Side-chain edits in a minibinder against a DUF5655 domain-containing protein

The target was a DUF5655 domain-containing protein, possibly just one domain of it. Its binding site spanned several strands, the loops around them and part of a helix, mixing exposed hydrophobic side chains with basic ones.

Target sequence: MEKQINDYIEKQKSPQKEIIQKIRKIFKKTLPNCEEKMRWGVITFGAGKFYLAAMKNRVHVGFAITGLNKDEVGLFEGTGKTMRHIKISKLEDIDQEKLAKLIEIVNKKTICESC

The 94-residue starting binder: GRSLTVDVDGETVTVDPDSTVEVTTDDGDVVDVAYADDVVAIDVTDPDGTTETAFIFLDDPEWNEQYANEDGSWTVTAKSSTTVTVTVNEDDNQ

Folding the sequences together gives this model.
């Protein structure tokens, strides 16, 4: 079943593949017991609280926003009622400390069974 | 950017880039469609409060193929049988 995650990563072109691999490591370090599963055609973490999607020229890191206050929702891009995202176009744009903080905020506001 | 036409069980609405719309069906399903950054997020919430989520990634034709219709639109069907059909409009209408 984890074969599907590896297949998803392996089919991506650069730099999306390398960005995905690095962000996946940040999720595993930040939430070491969190479920990782293919959903919606993309990698998801924490029972769908997060997603990691390779786009044509960037990577989207998706975040559940239900339960966040206005200032916390403002940290994210997009217009979704339940999910928002941040865009990452280059490896050097990854700020590991900032990303881990965003992951912790979202994880804290909702219950994650395996986090 | 291009707008979308969204049909929810026969009721149509237009969604501009960077916006969201909400449609309630006759059976009480609440459909939210958010469109930004080449992502179309579709939430269908039943009267019991259970939400199903589907994504159309406009940059990912391989993923979207499962929803694809012959005319180039995409249809997502919820467990309740509510259908949500998305068409990208060719001209940018204001």
């Amino acid at each position: 079943m984890e074969k599907q995650i590896n297949d998803y990563i392996e089919k991506q072109k650069s730099p999306q593949k390398e960005i995905i691999q690095k962000i996946r490591k940040i999720f595993k370090k930040t939430l070491p017991n969190c479920e990782e599963k293919m959903r919606w055609g993309v990698i998801t973490f924490g029972a769908g609280k997060f997603y990691l999607a390779a786009m044509k020229n960037r990577v989207h890191v998706g975040f559940a926003i239900t339960g966040l206050n206005k200032d916390e929702v403002g940290l994210f891009e997009g217009t979704g009622k339940t999910m928002r995202h941040i865009k990452i176009s280059k490896l050097e744009d990854i700020d590991q400390e900032k990303l881990a903080k965003l992951i912790e905020i979202v994880n804290k506001k909702t219950i994650c069974e395996s986090c | 950017g291009r707008s979308l036409t969204v049909d929810v069980d026969g009721e149509t609405v237009t969604v501009d880039p960077d916006s969201t719309v909400e449609v309630t069906t006759d059976d009480g399903d609440v459909v939210d469609v958010a469109y930004a950054d080449d992502v179309v997020a579709i939430d269908v919430t039943d009267p019991d409060g259970t939400t199903e989520t589907a994504f159309i990634f406009l940059d990912d034709p391989e993923w979207n193929e499962q929803y694809a219709n012959e005319d180039g639109s995409w249809t997502v069907t919820a467990k309740s049988s509510t259908t949500v059909t998305v068409t990208v409009n060719e001209d940018d209408n204001q």

Every structure and binding outcome here was computed, and none was measured in an experiment.

In the starting model, binder F55 and F57 lay against target W40, V42, Y51, A53, M55 and M83, while acidic binder residues paired with target K11, R58, K81 and K87. Each mutant was made from the best design so far and compared with it. Below, residues belong to the binder unless marked as the target's.

The first mutant, D18N, had lower predicted affinity than the start. D18, on strand 3, had only grazed target T79, and the mutant could not be placed on the target reliably. So faint a contact does not explain why removing the charge mattered.

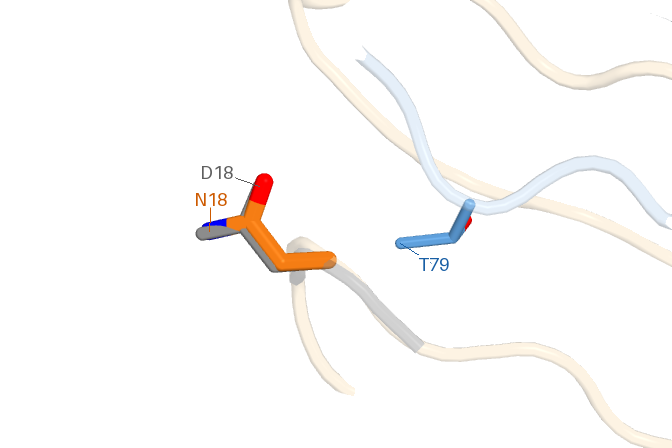
D18N near target T79, overlaid on the earlier pose, with the old side chain gray, the new one orange and the target blue. The close-ups each come from a single predicted structure, whose polar contacts are dashed; the text follows the consensus of the predictions, so the two can differ.

With T20G/D37E/F57Y, predicted affinity was far lower, and no dependable binding arrangement emerged. T20 had merely brushed target T79, but loop residue D37 had bonded to target R58, H85 and K87, and F57, on strand 6, had covered target V42, A53 and M55. A longer acid or an added hydroxyl could have upset either fit, though no single edit can be blamed.

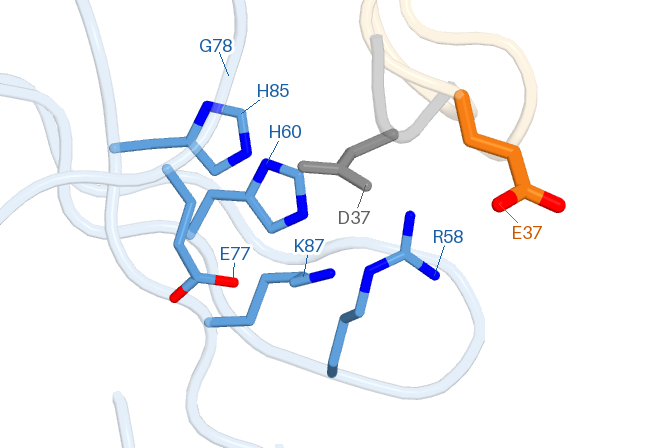
D37E overlaid on the earlier pose, among target R58, H60, E77, H85 and K87.

D60N gave much higher predicted affinity and was carried forward. In this loop, aspartate had made no consistent contact, and asparagine only just reached target A54. The salt bridges from E22 to target K81 and from E62 to target K11 disappeared. The contacts do not account for the gain, although a neutral amide may be easier than a carboxylate to shield from water.

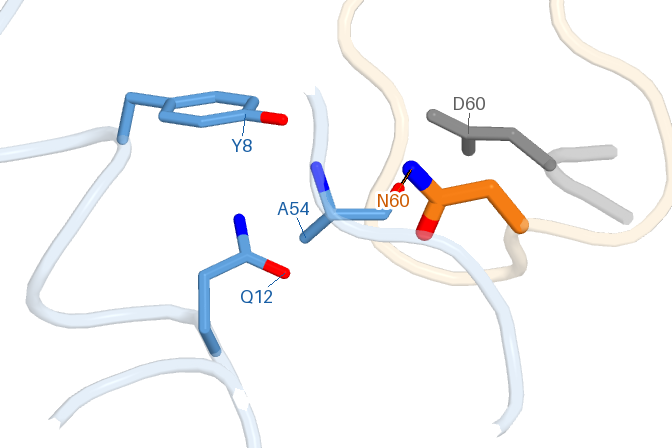
D60N beside target Y8, Q12 and A54.

Predicted affinity was far lower for F55D. The strand 6 phenylalanine had nestled against target W40, Y51 and M83, whereas the mutant's placement was uncertain. Aspartate probably both stripped away packing surface and put a charge against a greasy patch.

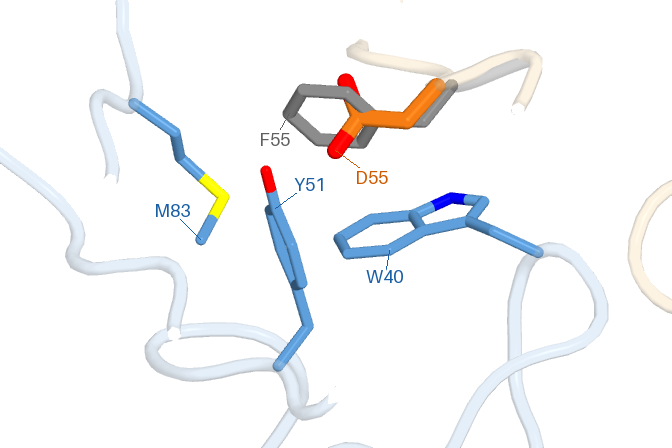
F55D overlaid on the earlier pose, with target W40, Y51 and M83.

Next came W63N/Y67D, both in helix 1, and its much higher predicted affinity made it the best design so far. W63 had skimmed target W40 and G41. N63 instead hydrogen-bonded to target Y8 and the backbone of target A54, and rested on target V42, while position 67 gave up a faint touch on target W40. An amide can both donate and accept hydrogen bonds, so N63 is a plausible contributor, but this pair did not separate the edits.

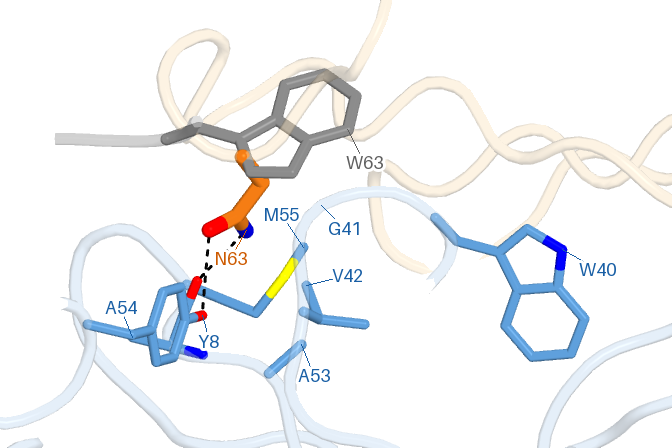
W63N with target Y8, W40, G41, V42 and A54.

T20S/D67Y left predicted affinity far lower. T20, on strand 3, had by now settled against target T79, and serine, lacking its methyl group, lost that contact. The restored tyrosine leaned on target W40, but T53 stopped doing so, and D32 lost its salt bridge to target K81. Either edit could have been responsible.

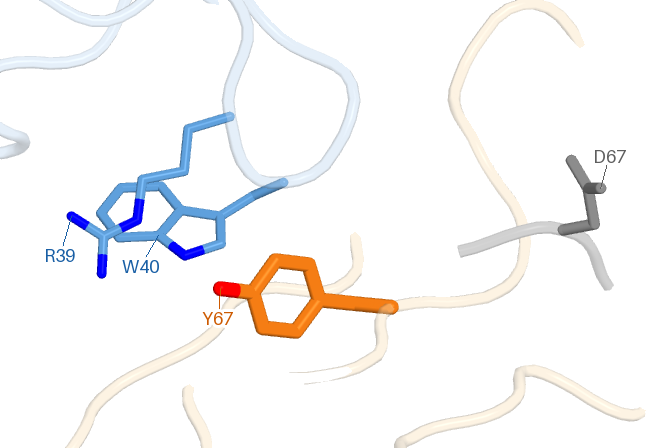
D67Y near target R39 and W40, with the old binder overlaid on the new pose.

For T20S/V39E/D67Y, predicted affinity was lower than for the best design so far. Positions 20 and 67 behaved as before. On strand 5, V39 had touched target M55, whereas E39 hydrogen-bonded to target Y51 and H60 and lay against target Y51 and H85. The drop was smaller than with T20S/D67Y alone, so V39E helped here, probably by reaching polar groups that valine could not bond with.

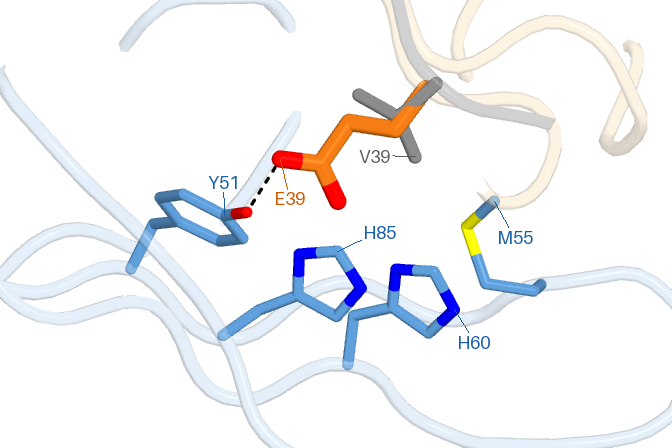
V39E among target Y51, M55, H60 and H85.

V39E/D67Y/S81G came out higher in predicted affinity, and all three edits were kept. E39 again bonded to target Y51 and H60, Y67 lightly touched target W40, and position 81, on strand 8, had no stable contact before or after. Elsewhere, T51 gained a hydrogen bond to target E113, and T53 gained one to target T82. Comparison with the previous mutant suggests that retaining T20 mattered, although S81G also differed.

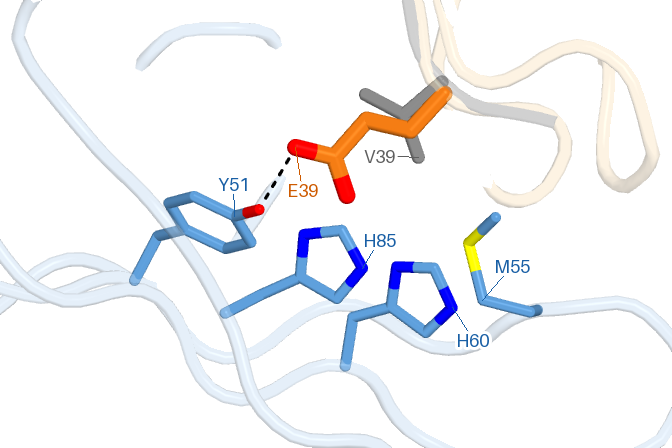
V39E in this mutant, with target Y51, M55, H60 and H85.

F55P/D59E/Y67F lowered predicted affinity. Proline, generally a poor fit in a strand, still met target W40 and Y51 but missed target M83. In the following loop, E59 stayed on target K56 while losing aspartate's salt bridge to target R58 and its contact with target M55. F67 sat more fully on target W40, apparently without compensating.

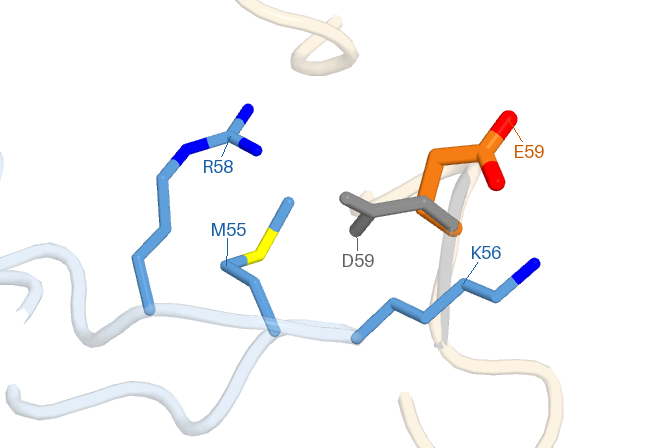
D59E beside target M55, K56 and R58.

Predicted affinity was essentially unchanged by E39S/N60F, which was not adopted. The short serine lost the hydrogen bonds to target Y51 and H60. N60, which by this stage bonded to the backbone of target A54, gave way to a ring spread across target Q12, A54, M55 and K56. Added packing may have offset the missing bonds.

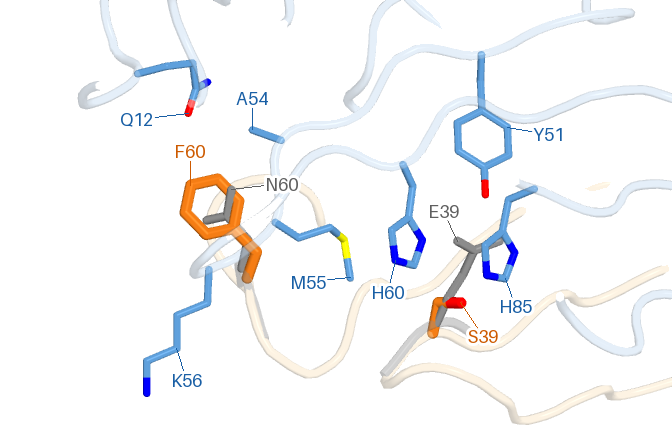
N60F and E39S with target Q12, Y51, A54, M55, K56 and H60.

N63L/Q66E had lower predicted affinity. Leucine kept none of the contacts that N63 had made with target Y8, V42 and A54, and E66 lost glutamine's light touch on target W40 and G41. Leucine's side chain cannot hydrogen-bond, which seems the likelier cause, though the new charge might have contributed.

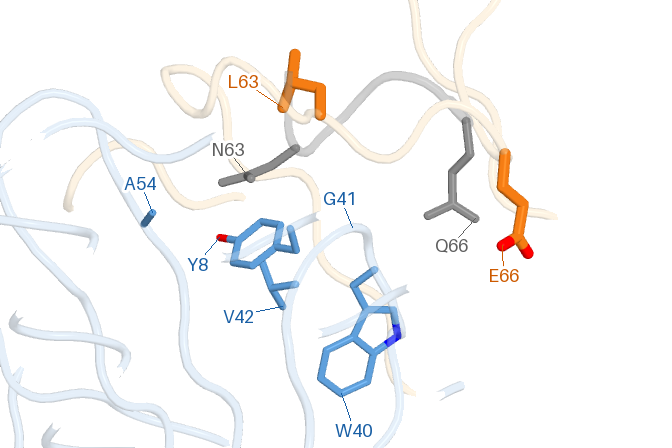
N63L and Q66E near target Y8, W40, G41, V42 and A54.

In D18T/A36Q/N63L, predicted affinity was far lower. Position 18 remained off the target, and Q36, on strand 4, pressed on target G78, which alanine had only skimmed. This time L63 touched target Y8, but both of the amide's hydrogen bonds were again absent. The contacts leave the steeper drop unexplained.

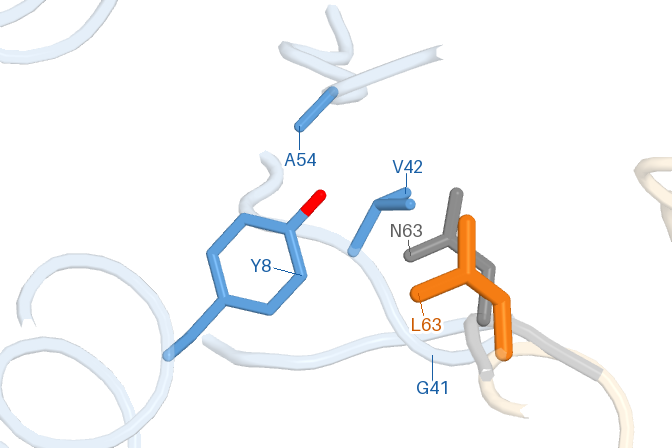
N63L with target Y8, G41, V42 and A54.

The single edit N63H also lowered predicted affinity. Histidine preserved both hydrogen bonds and added packing on target Y8 and A54, yet N60 came off target M55 and T51 lost its bond to target E113. The bulkier ring may have nudged the binder, which would mean that size matters here as well as bonding ability.

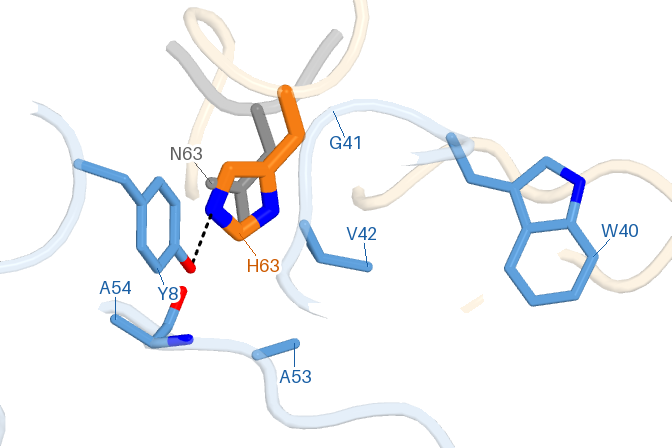
N63H among target Y8, W40, V42, A53 and A54.

Much lower predicted affinity followed D37L/T51R/N60V. L37 retained the backbone hydrogen bond to target R58, but lost the bond to target H85 and the salt bridge to target K87. R51, on strand 6, left target E113 for target T82, and V60 touched target M55 without bonding to target A54. Each edit removed a polar interaction, so the cost may have been shared.

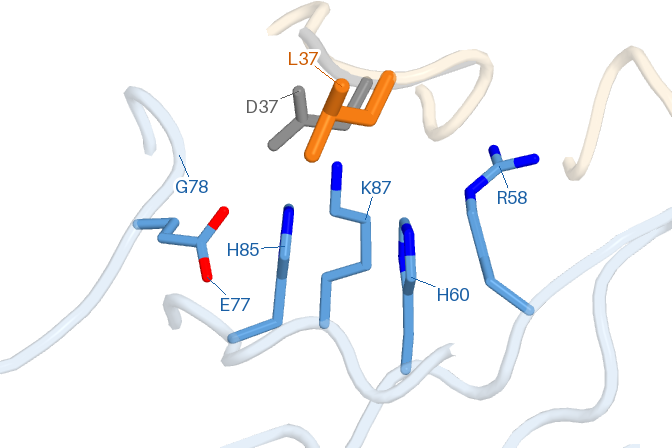
D37L with target R58, H60, E77, H85 and K87.

On its own, F55M gave lower predicted affinity. The methionine reached the same target residues, W40, Y51 and M83, though T51 lost its bond to target E113. A flat, rigid ring probably fits this largely aromatic patch better than a flexible chain does.

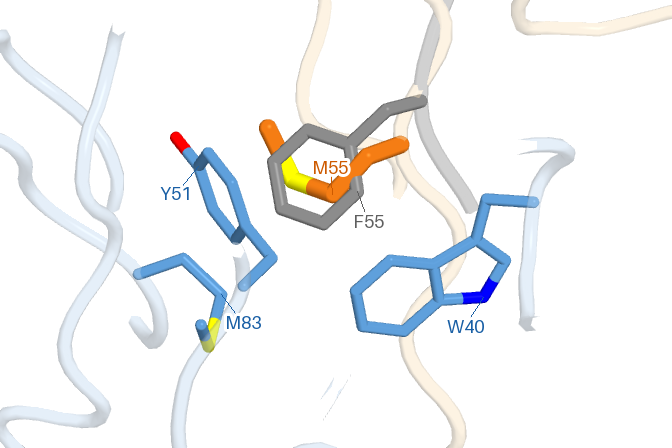
F55M against target W40, Y51 and M83.

Predicted affinity was lower with Y35N/A41L. Position 35, on strand 4, grazed target T79 either way. On strand 5, leucine reached target G80 and M83, where alanine had hardly met the former. T51 and T53 lost their hydrogen bonds to target E113 and T82, so the extra bulk may have displaced neighboring contacts.

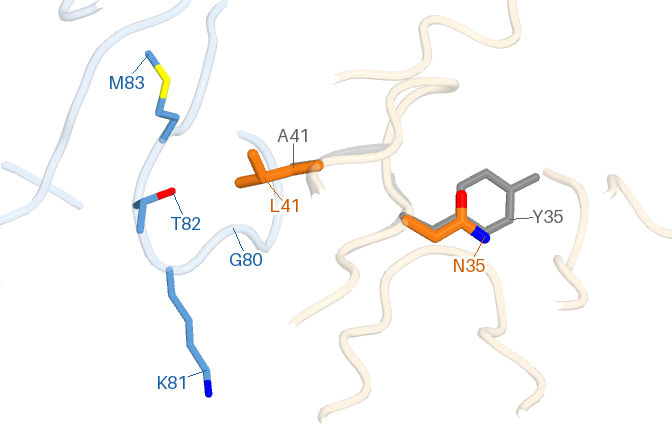
A41L and Y35N with target G80, K81, T82 and M83.

S19P/T45I/Y67F sent predicted affinity far lower. S19 and T45 had made only glancing contacts with target T79 and K81, which their replacements lost, while F67 rested on target W40. These modest changes hardly explain the result. Proline, which lacks a backbone NH, may have disturbed strand 3.

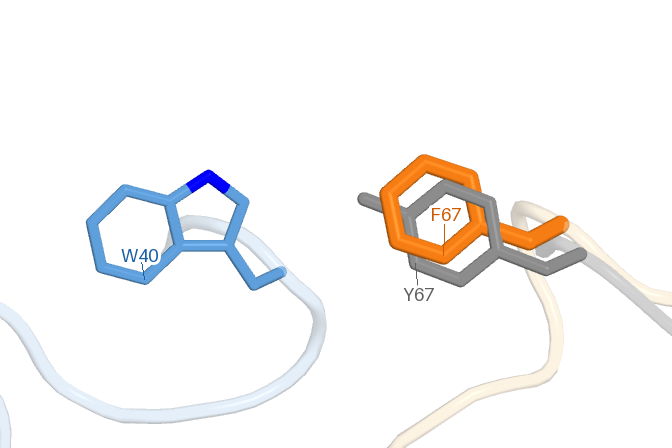
Y67F beside target W40.

For D38T/E39L/F57W, predicted affinity was again much lower. Loop residue 38 lost its salt bridge to target R58, L39 lost the bonds to target Y51 and H60, and neighboring D37 lost its hydrogen bonds too. W57 bonded to the backbone of target W40 but no longer covered target M55. Disruption of the acidic stretch is a plausible cause, as is the larger ring.

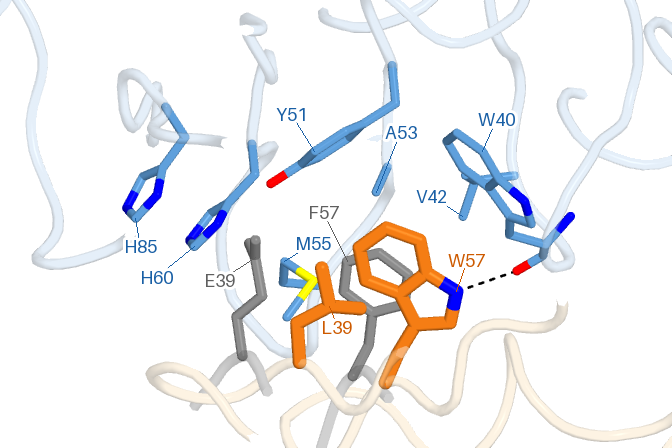
F57W and E39L with target W40, V42, Y51, A53, M55 and H60.

A34Q/F57M/N60D had far lower predicted affinity, and the binder sat differently on the target. Q34, on strand 4, lost alanine's contact with target T79. M57 lay on target Y51 and M83, away from target V42, A53 and M55, and position 60 moved from target A54 and M55 to target G80. The result agreed with the earlier preference for a neutral residue 60, without isolating it.

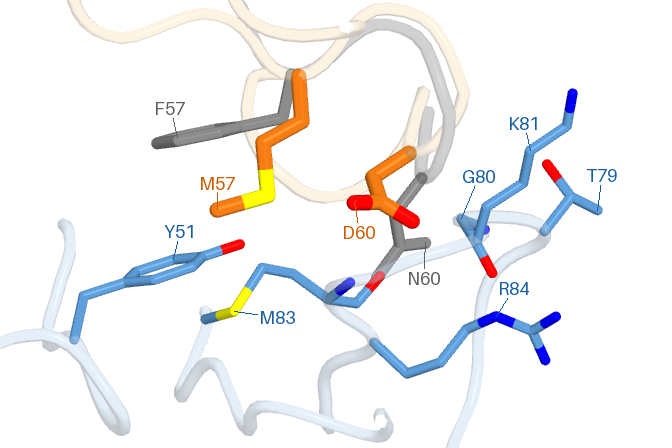
N60D and F57M near target Y51, T79, G80, K81 and M83, with the old binder overlaid on the new pose.

The best design overall came from the V39E/D67Y/S81G mutant and had much higher predicted affinity than the start, with a confidently modelled interface. Since position 67 had returned to tyrosine, its net edits were V39E/D60N/W63N/S81G.

Final sequence: GRSLTVDVDGETVTVDPDSTVEVTTDDGDVVDVAYADDEVAIDVTDPDGTTETAFIFLDNPENNEQYANEDGSWTVTAKSGTTVTVTVNEDDNQ

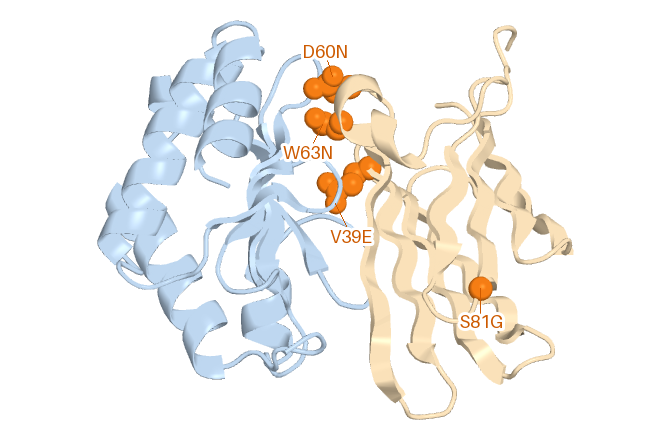
The final complex, with the target pale blue, the binder pale orange and side chains that differ from the start as orange spheres.

Taken together, the predictions favored a binder with two phenylalanines at its center: F55 on target W40, Y51 and M83, and F57 on target V42, Y51, A53 and M55. The evidence was firmer for F55, since F57 was never edited alone. Around them, the favored design set D32, D37, D38 and D59 against target K81, K87 and R58, with E39 reaching target Y51 and H60. D43, T51 and T53 added hydrogen bonds to target T82, E113 and W40.

Near target Y8 and A54, the predictions favored neutral side chains: a compact asparagine at 63, and asparagine or possibly phenylalanine at 60. They argued most directly against aspartate at 55 or 60, methionine at 55 and histidine at 63. Combined edits also suggested keeping T20, and avoiding prolines in strands, leucine at 63 and hydrophobic replacements in the acidic stretch from 37 to 39.